Engineer: This site on the single-stranded DNA-binding protein of Borrelia offers a strand rich in greasy and aromatic side chains, with charged loops nearby. How does a binder cover the greasy parts while satisfying the polar groups around them?

The target is MIFKEWKSDVGFMMMGVLMSDINNITLSGRLVRDSLLFYSSTNLAILNFSIANNIKVKRKGEWRDNAQFFNCVLFGKLAETLIHFLSKGKQVVVHGSMRHEYYKDKHSGVDKIKSIIFVDQLRLFDSDSKHYNPKVDIPIPVPACEFNEDIPF

The starting 90-residue minibinder is GSVTYREAAEAMRRAGIESPDDPREFFKDAARALQRQGAIRAIMHGGNDFRLDFEVSPEERDRLLRRLARDAPELRRPAEALRELLREQQ

A model of the two together, with the target as the first chain:
């Protein structure tokens, strides 16, 4: 009862936040391991994957690789489809928003932060082909503000 | 059959085997491998824990877990823990 009323108020506040501030990220990269599909307690499909984003940087006159790693999550019906395609090494472009989740490390007791890209669009590249192949063009959007469980990574 | 990571870690302790400090990190790669085989459905189970629902017969799941333990040395311990817990539930 109280949670239902609070959820309605939080939903209104989240709509206000989306209108006033921008949080948007687009990255290309390759999956560092096979993706993992799981379901929330309310049977919402959730797809976890991590990508390596590698760019060239110039240091002391020489070009070097600079790899960064990003945790990604995607919700809904598209997650159930993408599990069959998102394996280690697959090249993707993800578009979405970045969020920090705060948690306490159970073993050490230290407060920690994990950063997660909440993906609302994803494009696949054929890893055996050097051509861009955008066959998955419309992810089913699941508003991130409606998911209030911690996302395990 | 259905098991959680925490239940599997507890089964390891009951067997006198050193159990993991972080069950999710310990079992996640075995879950990925089992999911690739179409054998499980993973469900959030609160407190950084997962419930693995096996979608194959008890005989097939035992065969898959034995094969996983044999063919992927890094997954042997989590696969054997899942096997033992599932056999205890029978």
């Amino acid at each position: 009862m109280i949670f239902k009323e609070w959820k309605s108020d939080v939903g209104f506040m989240m709509m206000g936040v989306l209108m006033s501030d921008i949080n948007n990220i687009t990255l290309s990269g390759r999956l560092v391991r096979d993706s993992l599909l799981f379901y929330s307690s309310t049977n919402l499909a959730i797809l976890n994957f991590s990508i390596a984003n590698n760019i060239k940087v110039k240091r002391k006159g020489e070009w070097r690789d600079n790899a960064q790693f990003f945790n990604c999550v995607l919700f809904g019906k598209l997650a159930e489809t993408l599990i069959h395609f998102l394996s280690k090494g697959k090249q993707v472009v993800v578009h979405g928003s970045m969020r920090h989740e705060y948690y306490k490390d159970k073993h050490s007791g230290v407060d920690k932060i994990k950063s997660i890209i909440f993906v609302d669009q994803l494009r696949l590249f054929d890893s055996d082909s050097k051509h861009y192949n955008p066959k998955v063009d419309i992810p089913i959007p699941v508003p991130a503000c409606e998911f209030n469980e911690d996302i395990p990574f | 059959g259905s098991v959680t990571y925490r239940e599997a870690a507890e089964a390891m302790r009951r067997a006198g085997i050193e159990s993991p400090d972080d069950p999710r990190e310990f079992f996640k790669d075995a879950a990925r491998a089992l999911q690739r085989q179409g054998a499980i459905r993973a469900i959030m189970h609160g407190g950084n824990d997962f419930r693995l629902d096996f979608e194959v017969s008890p005989e097939e799941r035992d065969r898959l877990l034995r094969r996983l333990a044999r063919d992927a040395p890094e997954l042997r311990r989590p696969a054997e823990a899942l096997r033992e817990l599932l056999r205890e539930q029978q």

Analyst: We can compare each replacement in the binder with the working design, the best so far. All structures and binding changes here are computed, with none measured at the bench.

Engineer: Binder M44, in strand 2, rests against target F38, S40, F147 and E149, and pairs backbones with Y39. Is M44→L deleterious to binding?

Analyst: Yes, it is predicted to be, so methionine stays. Leucine keeps target F38 and the backbone bond but trades the other contacts for I151. Its shorter reach may fit this pose less well.

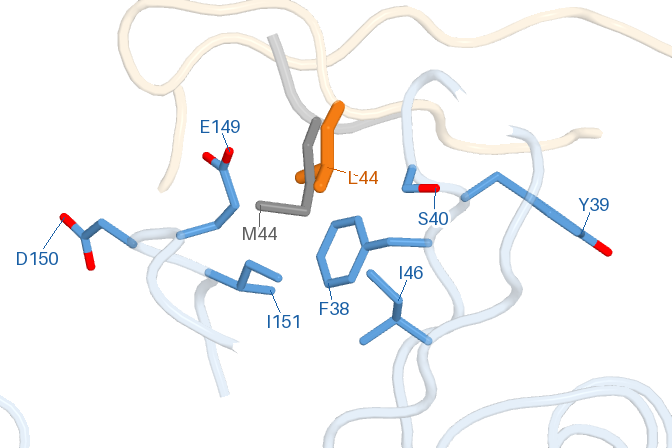
M44→L near target F38, Y39 and I151, with the old side chain gray, the new one orange and target residues blue. Only one of the repeated predictions is pictured each time, with dashes for its possible hydrogen bonds; the text follows the consensus of the predictions, so the two can differ.

Engineer: Next door, binder I43 only grazes target Y39 and S40. Is I43→V an improvement?

Analyst: Yes, a predicted improvement, and it joins the working design. Valine settles against target Y39, perhaps because the smaller side chain lets the strands fit more closely.

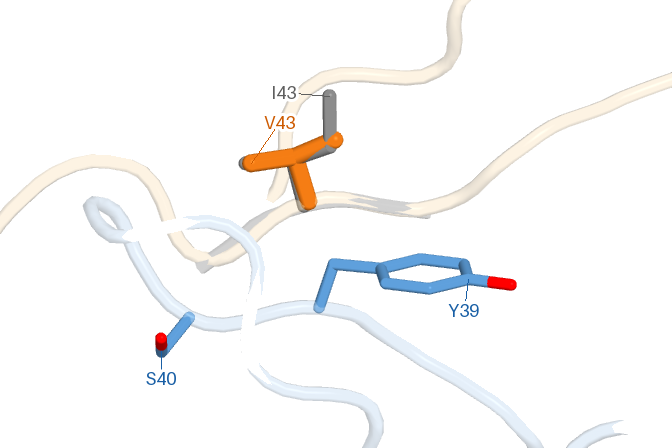
I43→V beside target Y39 and S40.

Engineer: Now Q35→F with M44→L. Binder Q35, in helix 2, touches target L37 and hydrogen-bonds to its backbone, while M44 touches target F38, S40, F147 and P152. True or false: this variant binds less tightly.

Analyst: True, far less tightly in the prediction. Leucine keeps most contacts, and phenylalanine meets target L37 and I83 without the hydrogen bond. That loss may matter, but either replacement could contribute.

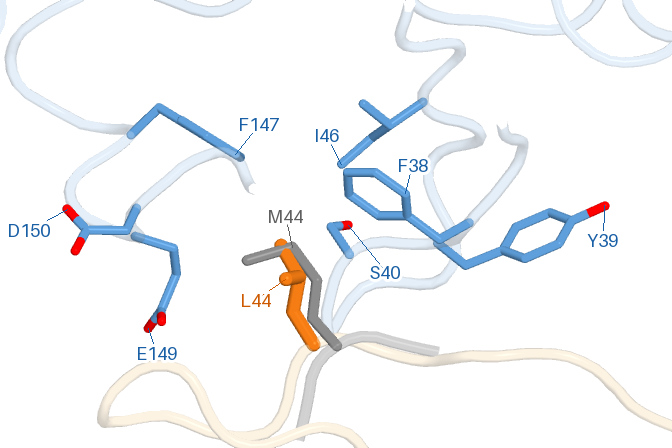
M44→L among target F38, S40, F147 and E149.

Engineer: Binder R32, in helix 2, lies against target R33 and L36 and bonds to the D34 backbone. What is the net effect of R32→M plus M44→S, at the methionine covering target F38?

Analyst: A large predicted loss. The binder has no reliable placement, so new contacts can't be read. Removing a hydrogen-bond donor and a greasy contact together may cost too much.

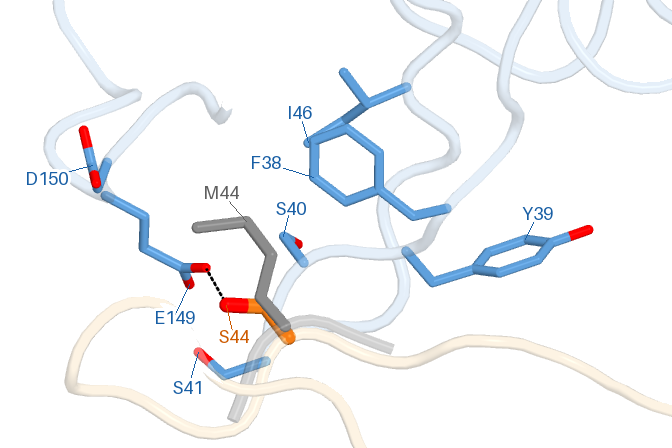
M44→S near target F38, Y39 and S40.

Engineer: Another variant pairs R32→H, at that same arginine, with A42→D, whose loop alanine touches target F38 and pairs backbones with Y39. If I order it, should I expect better or worse binding?

Analyst: Expect much worse, again with no trustworthy pose. Histidine may fall short of target D34, or aspartate may put charge against a greasy surface; the two can't be separated.

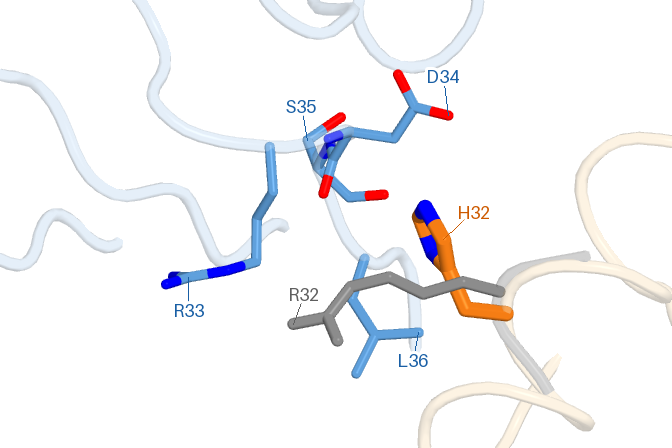
R32→H, with the variant laid onto the earlier pose, near target R33, D34 and L36.

Engineer: Is M44→V alone deleterious, given methionine's contacts with target F38, S40, F147 and P152?

Analyst: Yes, severely, as modelled. The binder shifts, and valine merely brushes target Y39, without the backbone bond. A short, branched side chain probably can't fill the same space.

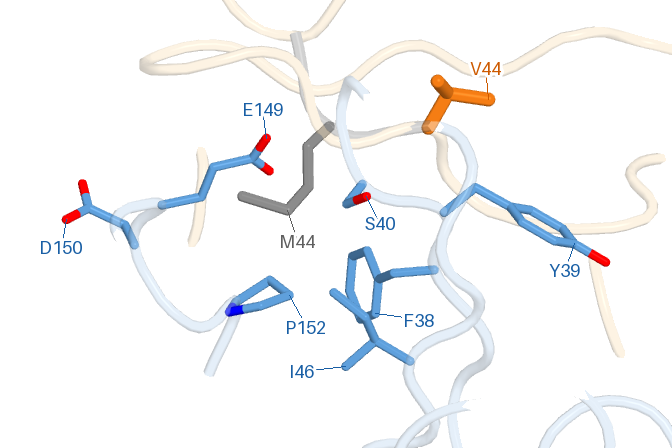
M44→V near target F38, Y39 and P152.

Engineer: Binder R41, in a loop, leans on target Y39 and hydrogen-bonds to target N43. Does R41→M improve on the working design?

Analyst: No, it's predicted to be a big step backward, and no dependable pose emerges. Methionine keeps much of the length but lacks the charge and hydrogen-bond donors, suggesting that arginine's polar tip matters.

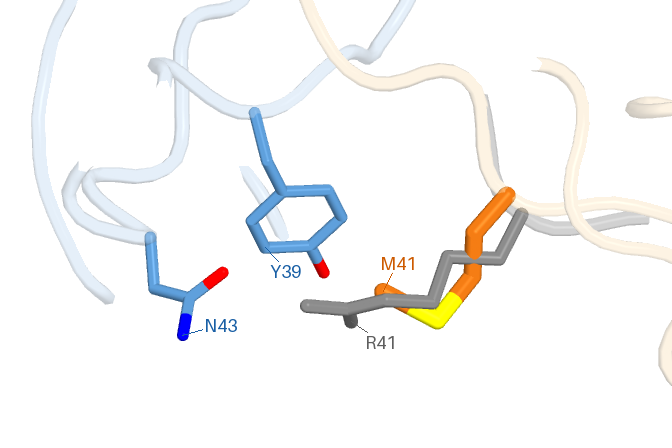
R41→M beside target Y39 and N43.

Engineer: Binder F50, in strand 3, contacts target F38 and P152. True or false: F50→V loosens binding.

Analyst: False; computed binding is roughly equal, and phenylalanine stays. Valine reaches both residues too, so the full ring seems unnecessary for those contacts.

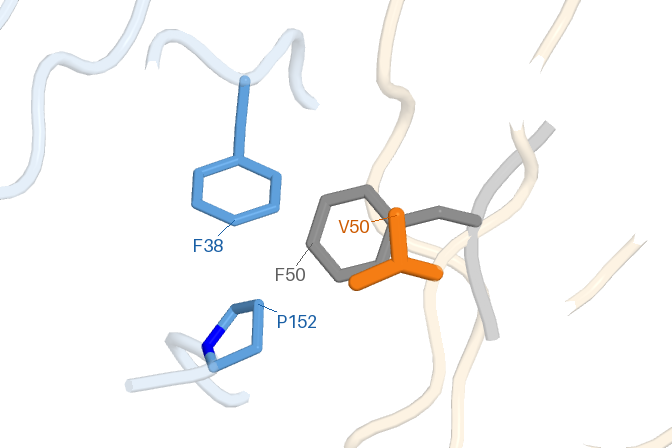
F50→V facing target F38 and P152.

Engineer: What is the net effect of Q35→N, shortening the side chain that bonds to target L37?

Analyst: No net effect is predicted, so glutamine stays. The pose moves, but asparagine keeps that backbone bond and touches target F153. Either amide can apparently do the job.

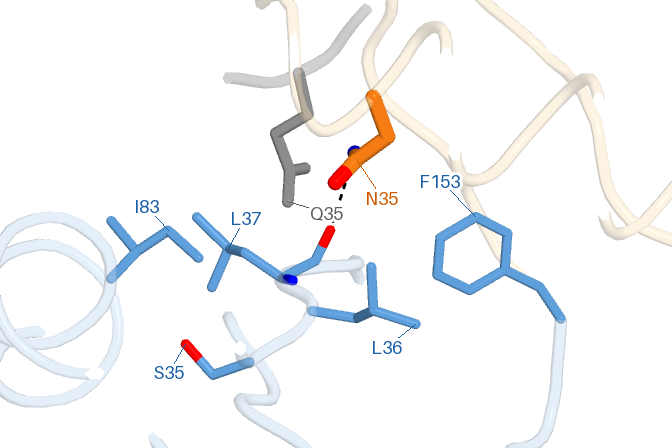
Q35→N near target L37, I83 and F153.

Engineer: Binder P23, in helix 2, has no consistent target contact. Would ordering P23→R get me better or worse binding?

Analyst: Better, by prediction, and it enters the working design. Arginine has no consistent contact either, but the pose shifts: binder K28 meets target F153, and binder M44 now lies on target Y39. The effect may be indirect, as no contact of its own explains it.

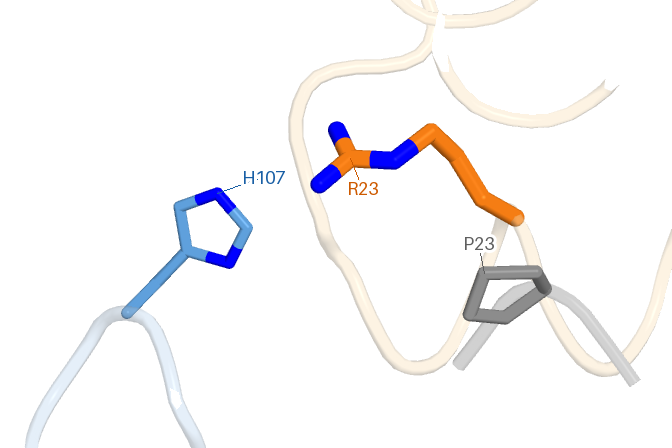
P23→R, with the old binder laid onto the new pose and target H107 shown.

Engineer: Binder D29, in the same helix, also lacks a lasting target contact. Is D29→E deleterious?

Analyst: No, it is modelled as neutral and isn't kept. Glutamate preserves the charge and likewise finds no partner, which probably explains the indifference.

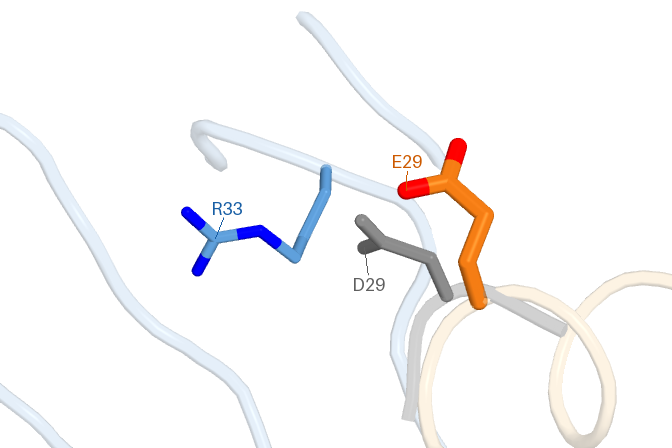
D29→E shown with target R33.

Engineer: Binder A31, further along helix 2, scarcely reaches target L36. Is A31→M an improvement?

Analyst: No, it's predicted to be on par, so alanine stays. Methionine reaches target L36, F38 and F153, yet the added contact brings no evident benefit.

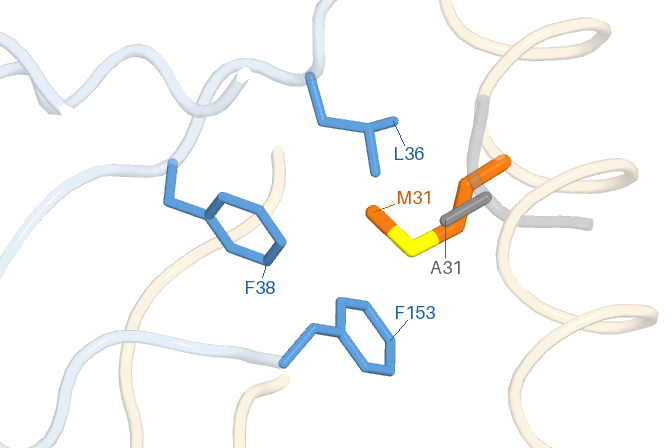
A31→M among target L36, F38 and F153.

Engineer: Binder V43 now only skims target F38 and Y39. True or false: V43→M binds less tightly.

Analyst: False; predicted binding is about equal, and valine remains. Methionine rests on target Y39 while binder M44 loses its packing there, possibly an even trade.

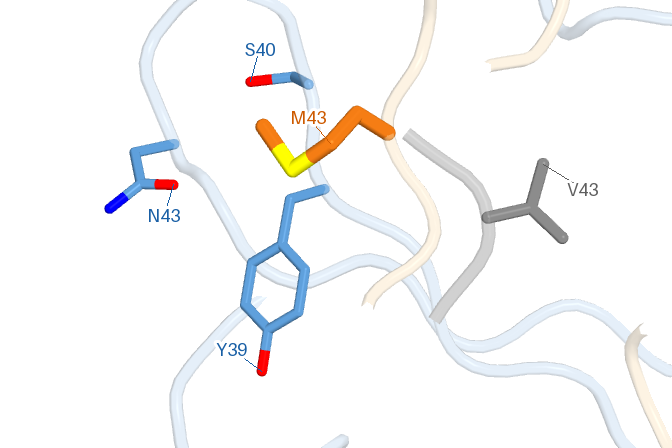
V43→M, with the old binder laid onto the new pose, near target Y39, S40 and N43.

Engineer: In the working design, M44 touches target Y39 and F50 touches target F153. What is the net effect of M44→L with F50→Y?

Analyst: A predicted net gain, and both are carried forward. Leucine stays on target Y39, while tyrosine contacts target F38, P152 and F153 and hydrogen-bonds to the F153 backbone. The pose shifts, adding a salt bridge from binder R41 to target E80 and backbone pairing between binder H45 and target S41. The new hydroxyl may help, but neither replacement appears alone in this background, so the credit belongs to the pair.

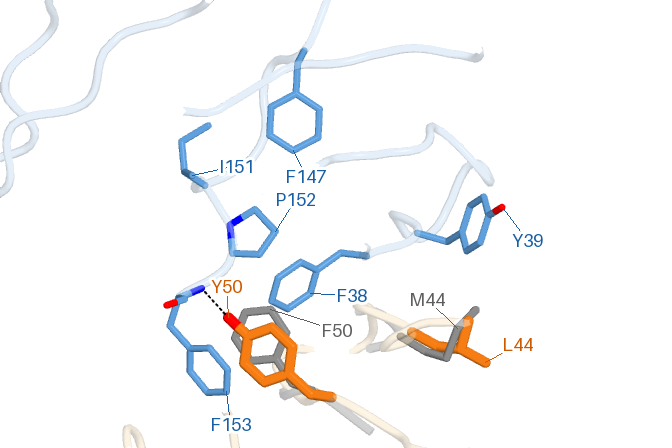
F50→Y and M44→L near target F38, Y39, P152 and F153.

Engineer: Binder K28, in helix 2, touches target L36 and F153 and bonds to the latter's backbone. Before I order K28→F, is it better or worse?

Analyst: Neither; expected binding is about the same, so lysine stays. The ring covers target L36, F38 and P152, and binder R24 gains a salt bridge to target D150, perhaps offsetting the lost F153 contacts.

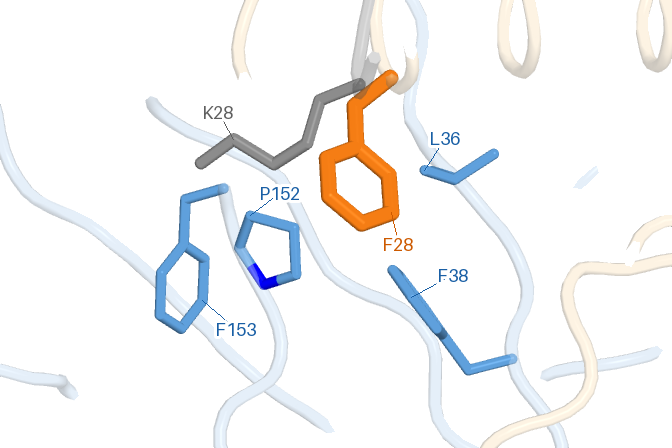
K28→F among target L36, F38, P152 and F153.

Engineer: Binder R24, also in helix 2, sits against target F153. Is R24→W deleterious?

Analyst: No, it is neutral in the prediction and isn't adopted. Tryptophan finds target F38 and P152, but binder F27 and K28 let go of target F153, so gains and losses may cancel.

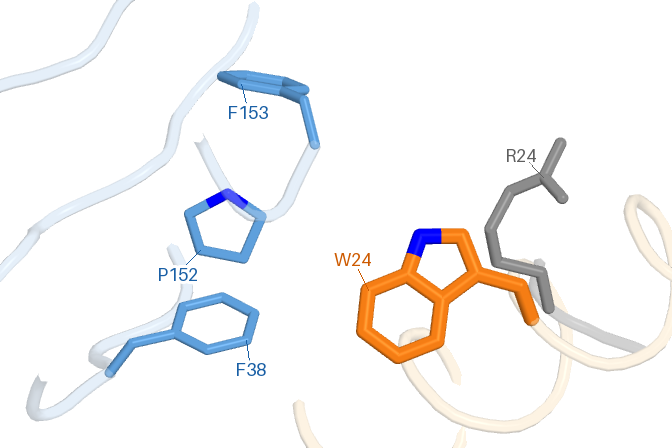
R24→W near target F38, P152 and F153.

Engineer: Binder Q35 touches target L37 and I83 and still bonds to the L37 backbone. Is Q35→I an improvement?

Analyst: No, a large computed step backward. The binder moves, and isoleucine touches target L37 and F153 but can't supply that bond. Together with the asparagine and phenylalanine variants, this suggests the amide matters more than greasy contact.

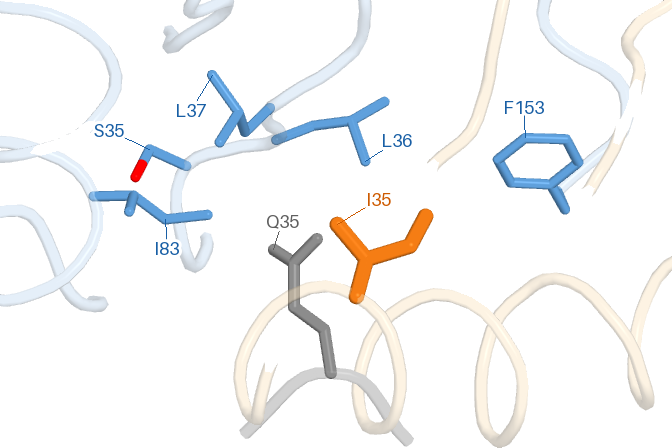
Q35→I near target L37, I83 and F153.

Engineer: Which design comes out best overall?

Analyst: The one carrying P23→R, I43→V, M44→L and F50→Y, which has a confidently modelled interface and is predicted to bind far better than the start.

Its sequence is GSVTYREAAEAMRRAGIESPDDRREFFKDAARALQRQGAIRAVLHGGNDYRLDFEVSPEERDRLLRRLARDAPELRRPAEALRELLREQQ

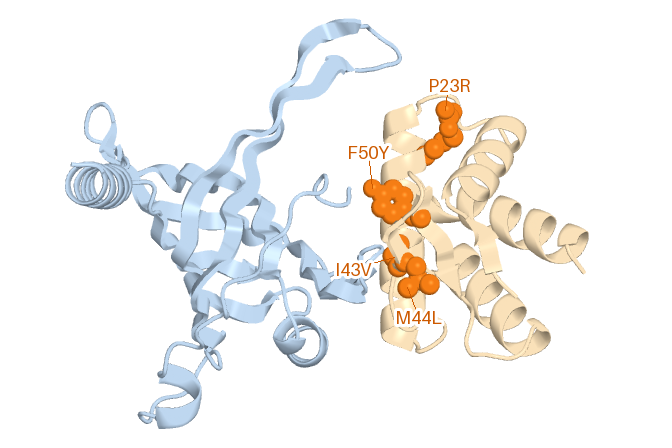
The whole final complex, with the target pale blue, the binder pale orange and side chains that differ from the start as orange spheres.

Engineer: So what does this target want from a binder?

Analyst: The predictions favor backbone pairing, through binder V43 and H45, along target L37, Y39 and S41. Around that, they favor polar anchors on the binder: an amide at 35 for the target L37 backbone, and arginine at 41 for target Y39 and E80. Binder R32 and R36 hold target D34, though neither is examined alone.

They also favor valine at binder position 43, arginine at 23, and leucine at 44 together with tyrosine at 50, which meets target F38 and the tail ending in F153. Extra greasy bulk at binder 24, 28 or 31 brings no predicted gain. The replacements to avoid are greasy ones at 35 or 41, short ones at 44 and, less certainly, aspartate at 42. Even leucine at 44 is unfavorable alone in the starting design, so it needs judging alongside its neighbors.